# Two helices against an acidic, cysteine-containing face

## The starting design and how it sits

The target is a CPXCG motif-containing cysteine-rich protein from a Gammaproteobacteria bacterium, and the sequence used may be one domain of it. The binder is a 94-residue minibinder.

Target sequence: MNIVTSRLHCPYCGKLFELEMEENAQEDDLIEECPLCGSPVDIRLVLDEDGKVIDAEIHRADGDTDE

Starting binder sequence: SMAMTHYTHAQKLMDFHNMTIRKVGPESAEARELARQGRALQRQIDAVRRLIVGGRLSDVVAVLRLELLMKQLRKLALRAKKLLRAVRRARHHQ

This is the structural model for those sequences.
């Protein structure tokens, strides 16, 4: 089991939480919820050359275009 | 309660899913299918809520059931968001 952890600030409540992700994710983004305020967040996975997850970026799920 | 907090989080995610579907529009067959699946999940979430409110389900069991439903809802919401993304790219390119 290969787990990558990232520390992220919720774009709604501002509080810090840790996100655990599988290194071999099949998607390049996810929808999750903030464990503190429950708001939906968009998680953009950062991949290395081998396609393995090394980090994540967090954005409001309802706020942005994807371009 | 922990169970009602999970219910609140599930409703926030459902609201996001429904809003995403609305932005895609009724012309997309995939959007209509995702909406149908969302309504099915909503019914299951509402059923759990009724058991919580009626005192028929322990906090621990209610949390576990809601987490399973939320896992399904996250996948559904991701599909809806990717559909919206594709529709917007198509409109941008004319």
């Amino acid at each position: 089991m290969n787990i990558v952890t990232s520390r992220l600030h919720c774009p709604y409540c501002g509080k810090l939480f840790e996100l655990e992700m599988e290194e071999n994710a099949q998607e390049d983004d996810l929808i999750e919820e903030c464990p503190l305020c429950g708001s939906p967040v968009d998680i953009r996975l950062v991949l290395d050359e081998d396609g393995k997850v090394i980090d994540a970026e967090i954005h409001r799920a309802d706020g942005d275009t994807d371009e | 309660s922990m169970a009602m907090t999970h219910y609140t989080h599930a409703q926030k995610l459902m609201d996001f899913h429904n809003m995403t579907i609305r932005k895609v529009g009724p012309e997309s067959a995939e959007a209509r299918e995702l909406a149908r699946q969302g309504r099915a999940l909503q019914r299951q979430i509402d059923a759990v809520r009724r058991l919580i409110v009626g005192g028929r389900l322990s906090d621990v069991v209610a949390v576990l059931r809601l987490e399973l439903l939320m896992k399904q809802l996250r996948k559904l919401a991701l599909r809806a968001k990717k559909l919206l993304r594709a529709v917007r790219r198509a409109r941008h390119h004319q």

The structures and the effects described here were all computed by a structure prediction model, and no experiment has confirmed any of them.

In the starting model, the binder met the target through helix 1 and helix 3. On helix 1, the binder's H9 lay against target G38, K12 hydrogen-bonded to the backbone of target C37, and F16 packed against target P40, A61 and D62. Helix 3 ran along the target strand from D29 to E33. There M70 touched E33, R74 packed against I31, E32 and E33 and formed salt bridges with both acids, and L78 covered D29, L30 and I31. Further along, K81, K82 and R85 paired with target acids, among them D29, D42 and D66, although R85 also sat near the like-charged target R44.

## Helix 3 along the acidic strand

Trial 1 combined two helix 3 substitutions, R74K and K82H. The pair came out far ahead in the prediction and became the template. K74 kept the salt bridges to target E32 and E33 while packing against E32 alone. H82 gave up the salt bridges that K82 had made with target E27 and D29, and instead packed against D29 and hydrogen-bonded to it. Nearby, binder K81 gained a salt bridge with D29, and R85 was no longer close to target R44. Relief of that like-charge contact may have helped, but the two substitutions were not separated.

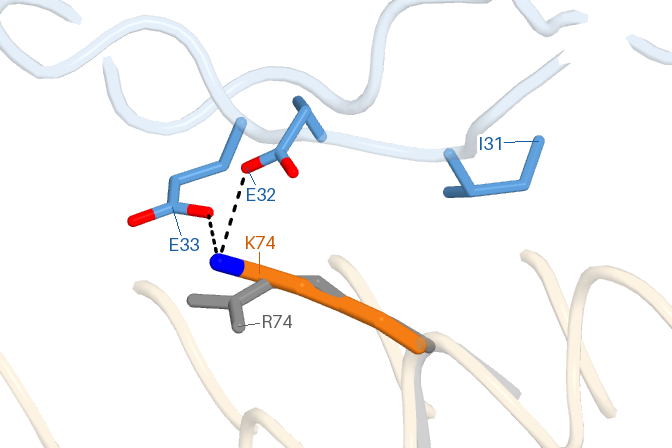
Close-up of R74K, with the old side chain in gray, the new one in orange and target residues I31, E32 and E33 in blue. Dashes in these pictures mark polar contacts in a single prediction; the description keeps to bonds found in a majority of the models.

Trial 2 joined H9Y on helix 1 with M70R on helix 3. It ranked worse, and the template stayed as it was. Y9 reached target C37 as well as G38, and R70 exchanged packing against target E33 for a salt bridge with it. Binder K12 lost its packing against G38. The larger Y9 may have crowded K12, since both residues met the same glycine.

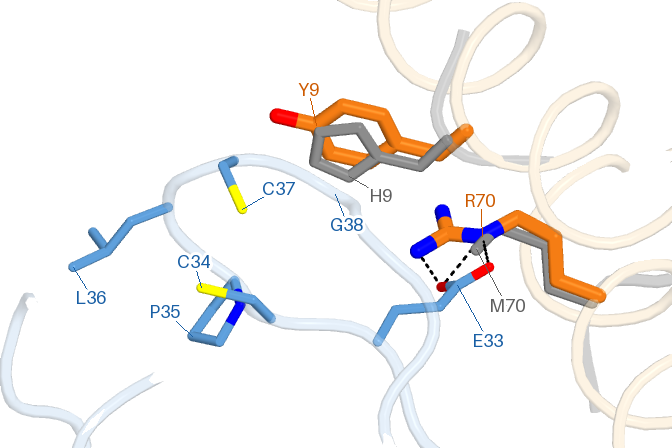
Close-up of H9Y and M70R beside target residues E33, C34, P35, L36, C37 and G38.

Trial 3 paired K74Y with L78N, both on helix 3. The result was a large predicted loss, so neither was kept. In the template, K74 formed salt bridges with target E32 and E33, while L78 packed against E27, D29, L30 and I31. The model did not place Y74 or N78 reliably, so their new contacts cannot be read. A plausible reason is that the pair removed a positive charge facing acids and a greasy side chain covering L30 and I31.

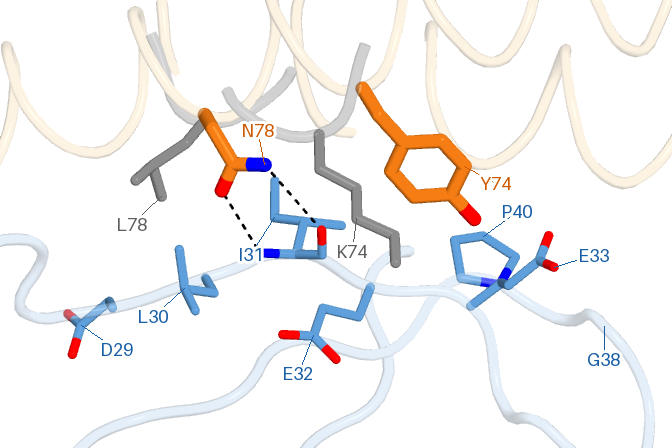
Close-up of K74Y and L78N with target residues D29, L30, I31, E32, E33, G38 and P40.

## The edges of the contact and position 78

Trial 4 introduced L13Y on helix 1 and R89M near the end of helix 3. The double substitution ranked far worse and was dropped. Beforehand, L13 only grazed target I31 and P40, and R89 was just within reach of target E67. Neither new side chain was placed with confidence. The old contacts were too light to explain so large a drop.

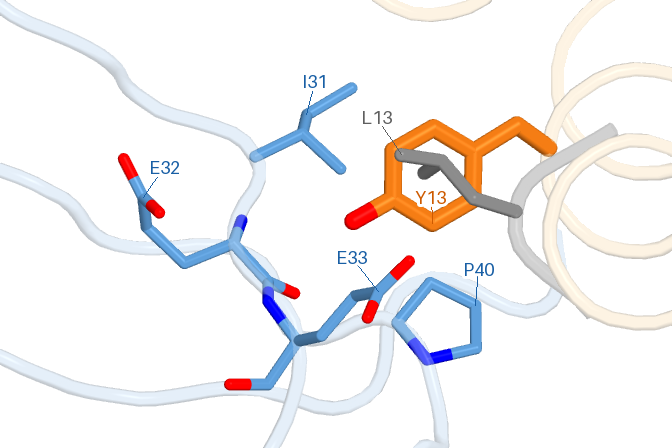
Close-up of L13Y with target residues I31, E32, E33 and P40.

Trial 5 put L13H on helix 1 together with L78F on helix 3. It came out far behind in the prediction, leaving the template unchanged. L13 had made only light contact with target I31 and P40, whereas L78 had covered E27, D29, L30 and I31. The placement of both H13 and F78 was uncertain, so the model does not show which contacts failed, or which substitution did the damage.

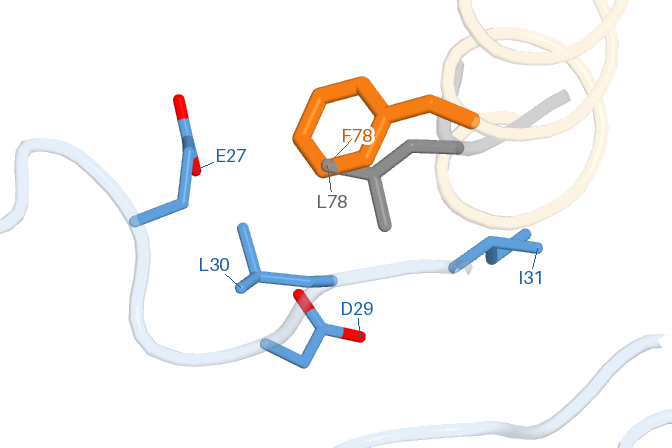
Close-up of L78F with target residues E27, D29, L30 and I31.

Trial 6 coupled K23Q on helix 1 with L78V on helix 3. Here too the predicted loss was large, and the template stood. K23 had hovered near target D62 and D64, and Q23 made no lasting contact. V78 still packed against target L30 and I31 but let go of E27 and D29, and binder H82 also lost its packing against D29. The shorter valine probably left part of the strand uncovered, though the loss of charge at position 23 may have contributed.

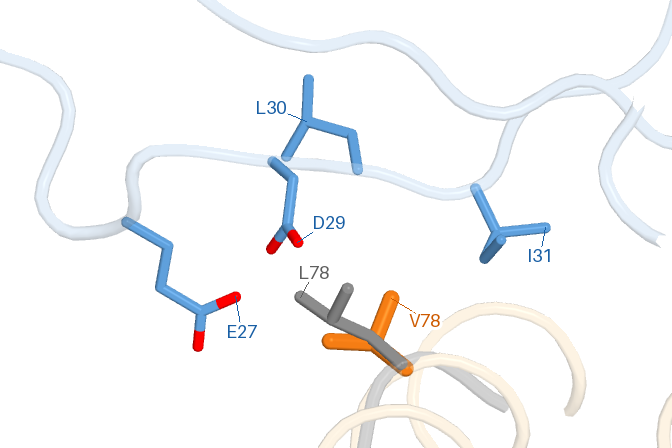
Close-up of L78V with target residues E27, D29, L30 and I31.

## The middle of both helices

Trial 7 made the substitutions F16Y on helix 1 and K74R on helix 3. Together they ranked worse and were not carried forward. Y16 kept its packing against target I31, P40 and A61 but lost D62. R74 packed against both E32 and E33, yet its salt bridge with E32 was gone. Binder K81 gained packing against I31. The lost charge pairing at E32 is one possible cause, and the extra polarity of Y16 is another.

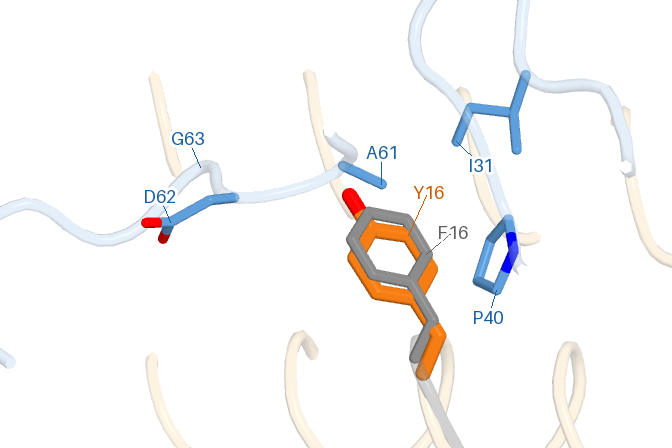
Close-up of F16Y with target residues I31, P40, A61, D62 and G63.

Trial 8 tested L78W by itself. It made no real difference to the ranking, so L78 stayed in the template. W78 hydrogen-bonded to target D29, including to its backbone, and packed against E27, D29 and I31. It no longer packed against L30, and binder H82 lost its packing against D29. The new polar contacts may simply have offset the lost packing.

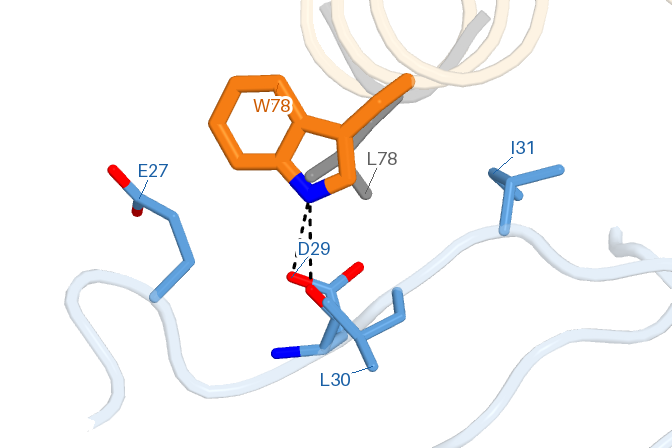
Close-up of L78W with target residues E27, D29, L30 and I31.

Trial 9 tested L78F, again as a single substitution. This was a large predicted loss, and the template was kept. F78 still packed against target E27 and D29 but no longer touched L30 or I31. The likely reason is that lost hydrophobic cover. Being aromatic was evidently not enough at this position, and phenylalanine cannot form the side-chain hydrogen bonds seen with W78.

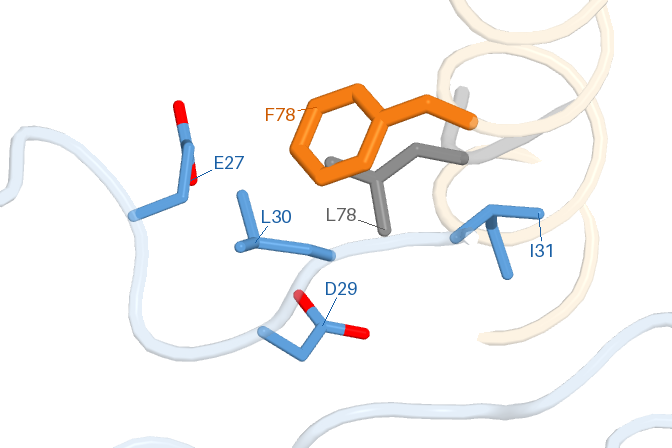
Close-up of L78F with target residues E27, D29, L30 and I31.

Trial 10 brought in A77F and K81R, both on helix 3. The pair ranked worse, and neither was retained. F77 added target A61 to the I31 packing that A77 already had. R81 kept its salt bridge with D42 and hydrogen-bonded to the backbone of A61, but lost the salt bridge with D29. The whole binder also shifted: K74 lost its salt bridge with E32, L78 lost L30, and F16 exchanged I31 for target Y12, while H9 gained E33 and L13 gained P40. The bulk of F77 may have forced the move.

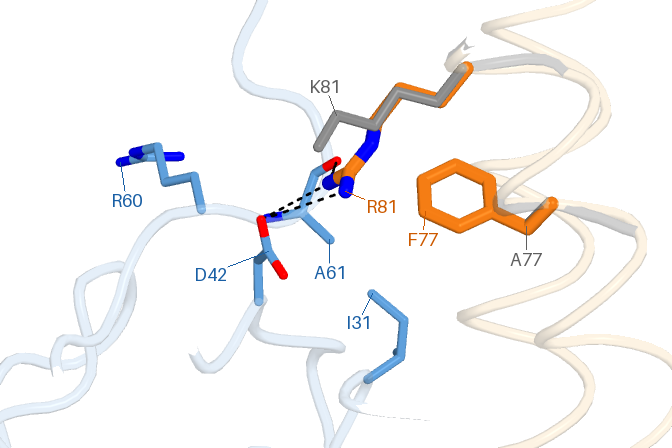
Close-up of K81R and A77F, with the old binder laid onto the new pose, beside target residues I31, D42, R60 and A61.

Trial 11 tried L78I alone. It came out behind in the prediction, and leucine remained. I78 held on to target D29, L30 and I31 but lost E27, and binder H82 lost its packing against D29. Isoleucine is as greasy as leucine, so the difference in shape probably mattered.

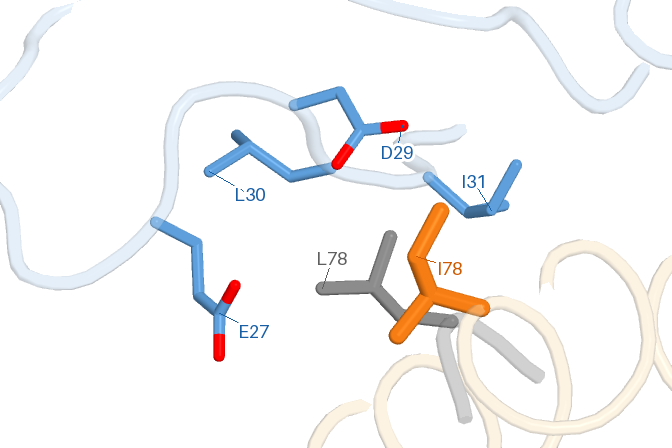
Close-up of L78I with target residues E27, D29, L30 and I31.

## Helix ends and the E33 edge

Trial 12 changed only R89, with R89L near the end of helix 3. The ranking hardly moved, and the template was left alone. R89 had barely reached target E67, and L89 made no steady contact. With so little contact to lose, a flat result is unsurprising.

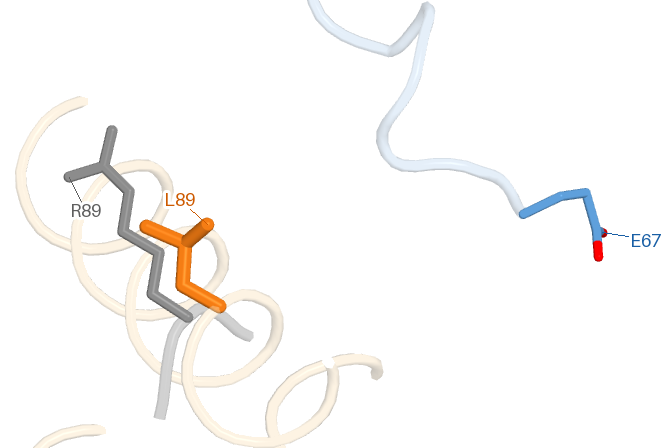
Close-up of R89L with target residue E67.

Trial 13 was the single substitution H9A on helix 1. It ranked worse, so H9 stayed. A9 still packed against target G38, and no other contact changed, so the contact pattern does not explain the loss. The smaller side chain may simply have covered less of the target.

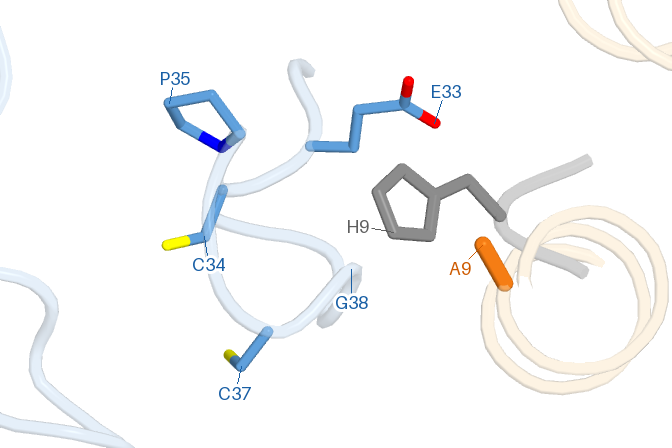
Close-up of H9A with target residues E33, C34, P35, C37 and G38.

Trial 14 was M70K on helix 3, also made alone. It brought a predicted gain and was carried into the template. K70 kept M70's packing against target E33 and added a salt bridge with it. Binder K74 packed against E33 but no longer formed a salt bridge there, and the binder's own E67 came near E33, like charge to like. A positive charge that also preserved the packing suits this acidic edge.

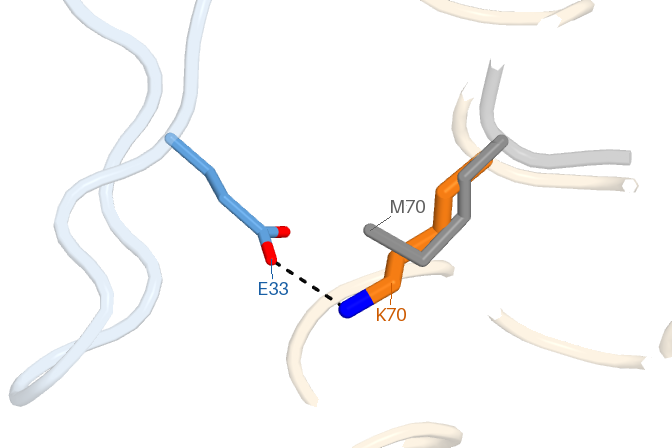
Close-up of M70K with target residue E33.

Trial 15 combined K74R and R88K on helix 3. The two together ranked worse and were set aside. R74 formed salt bridges with both target E32 and E33 but lost its packing against I31 and E33. K88 scarcely touched target D66, against which R88 had packed. All the charges were preserved, so the lost packing is the likelier cause, at one position or both.

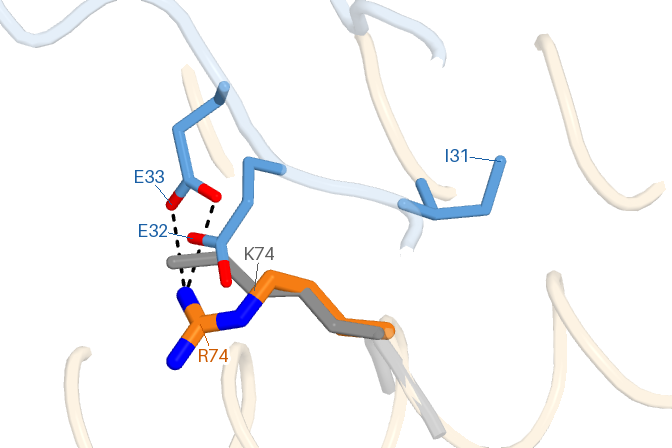
Close-up of K74R with target residues I31, E32 and E33.

## Around D29 and T65

Trial 16 paired T20V on helix 1 with L78W on helix 3. The combination ranked better, and both entered the template. W78 packed against target E27, D29, L30 and I31 and hydrogen-bonded to D29, including to its backbone. V20 only brushed target T65, but binder M19 and K23 now packed against that residue. K81 exchanged its salt bridge with D29 for a hydrogen bond to the backbone of A61, and F16 and A77 lost I31. W78 kept L30 this time, which may have helped, but the share owed to V20 is unknown.

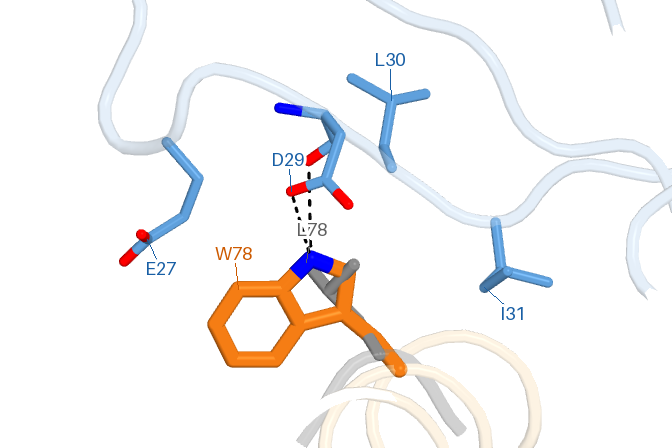
Close-up of L78W with target residues E27, D29, L30 and I31.

Trial 17 carried H9V and K12T, both on helix 1. It was a large predicted loss, and the template did not change. V9 packed against target E33 and G38 but lost C37. T12 lost the hydrogen bond to the backbone of C37 and only skimmed G38 and P40. Binder L13 also lost P40, and K70 lost its packing against E33. The shorter T12 probably could not replace the reach of lysine, though V9 may share the blame.

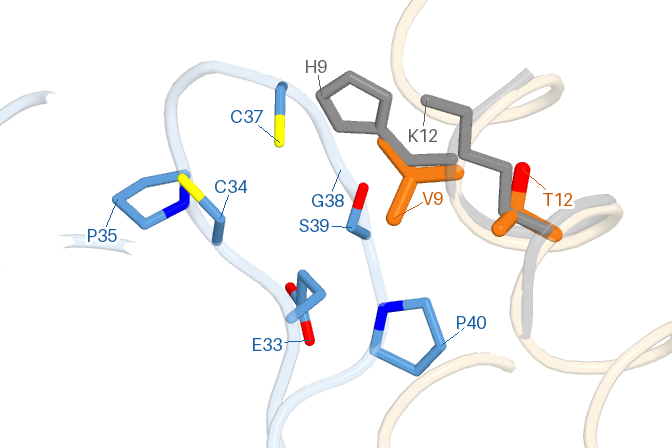
Close-up of H9V and K12T with target residues E33, C34, P35, C37, G38, S39 and P40.

Trial 18 set F16L on helix 1 alongside R88A on helix 3. The pair came out behind in the prediction and was rejected. L16 still packed against target P40, A61 and D62. R88 had hydrogen-bonded to the backbones of D64 and T65 and formed a salt bridge with target E67, and A88 kept none of this. Binder M19 gained D62 and K23 a hydrogen bond to T65, while K12 lost G38 and L13 lost P40. The missing arginine is the clearest deficit, but F16L was not tested apart from it.

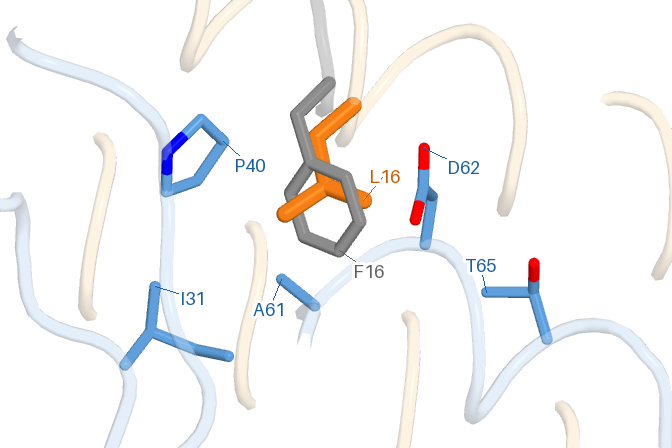
Close-up of F16L with target residues I31, P40, A61, D62 and T65.

Trial 19 held two substitutions away from the target, E27D in a binder loop and R65I on helix 3. The ranking was essentially unchanged, so the template stood. None of the four side chains, old or new, made steady contact with the target, which fits the flat result.

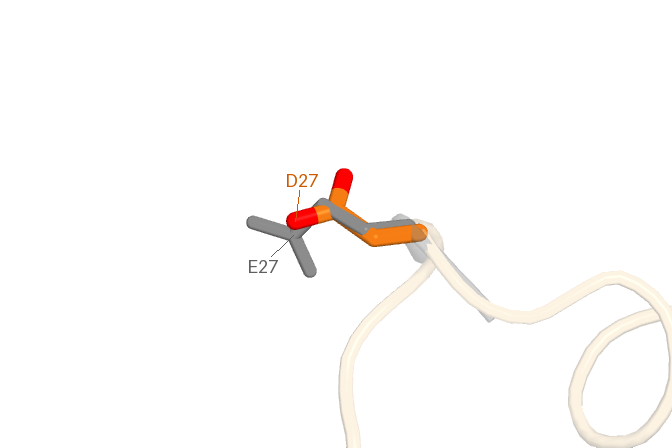
Close-up of E27D, with no target residue close enough to be drawn.

## The final complex

The best design overall was the template from trial 16, which carried T20V, M70K, R74K, L78W and K82H. It ranked far better than the starting design, and its interface was predicted with confidence.

Final binder sequence: SMAMTHYTHAQKLMDFHNMVIRKVGPESAEARELARQGRALQRQIDAVRRLIVGGRLSDVVAVLRLELLKKQLKKLAWRAKHLLRAVRRARHHQ

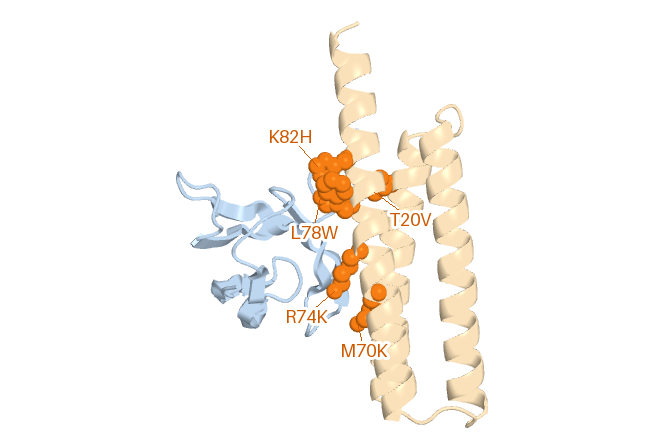
The whole final complex, target pale blue and binder pale orange, with the side chains that differ from the start shown as orange spheres.

## What this target wants from a binder

The predictions favor a binder that lays positive and hydrophobic side chains in turn along the target's D29 to E33 strand. At position 70, lysine is the best supported choice, because it won alone by pairing with E33 without losing the packing. At 74, lysine is favored over arginine and tyrosine, though every test there included a second substitution.

Position 78 needs broad cover over L30 and I31. Leucine served well, and tryptophan matched it alone and was part of a winning pair. Isoleucine and phenylalanine lost on their own, and valine and asparagine lost in pairs. Histidine at 82 is promising near D29 but was tested only together with R74K.

On helix 1, the predictions favor keeping H9 near G38, K12 at the C37 backbone and F16 against P40 and A61. Only H9 has support from a single substitution. At 88, arginine looks preferable to lysine or alanine beside T65 and E67, again with partners present each time.

The main things to avoid are giving up positive charge that faces the target's acids, trimming or reshaping the side chain at 78, and adding bulk at 77, where the one attempt, made together with K81R, came with a shifted pose. L13 is best left alone, since both replacements were in pairs that lost heavily, though its own part is unproven. Position 89 tolerated leucine, and changes at 27 and 65, away from the target, made little difference.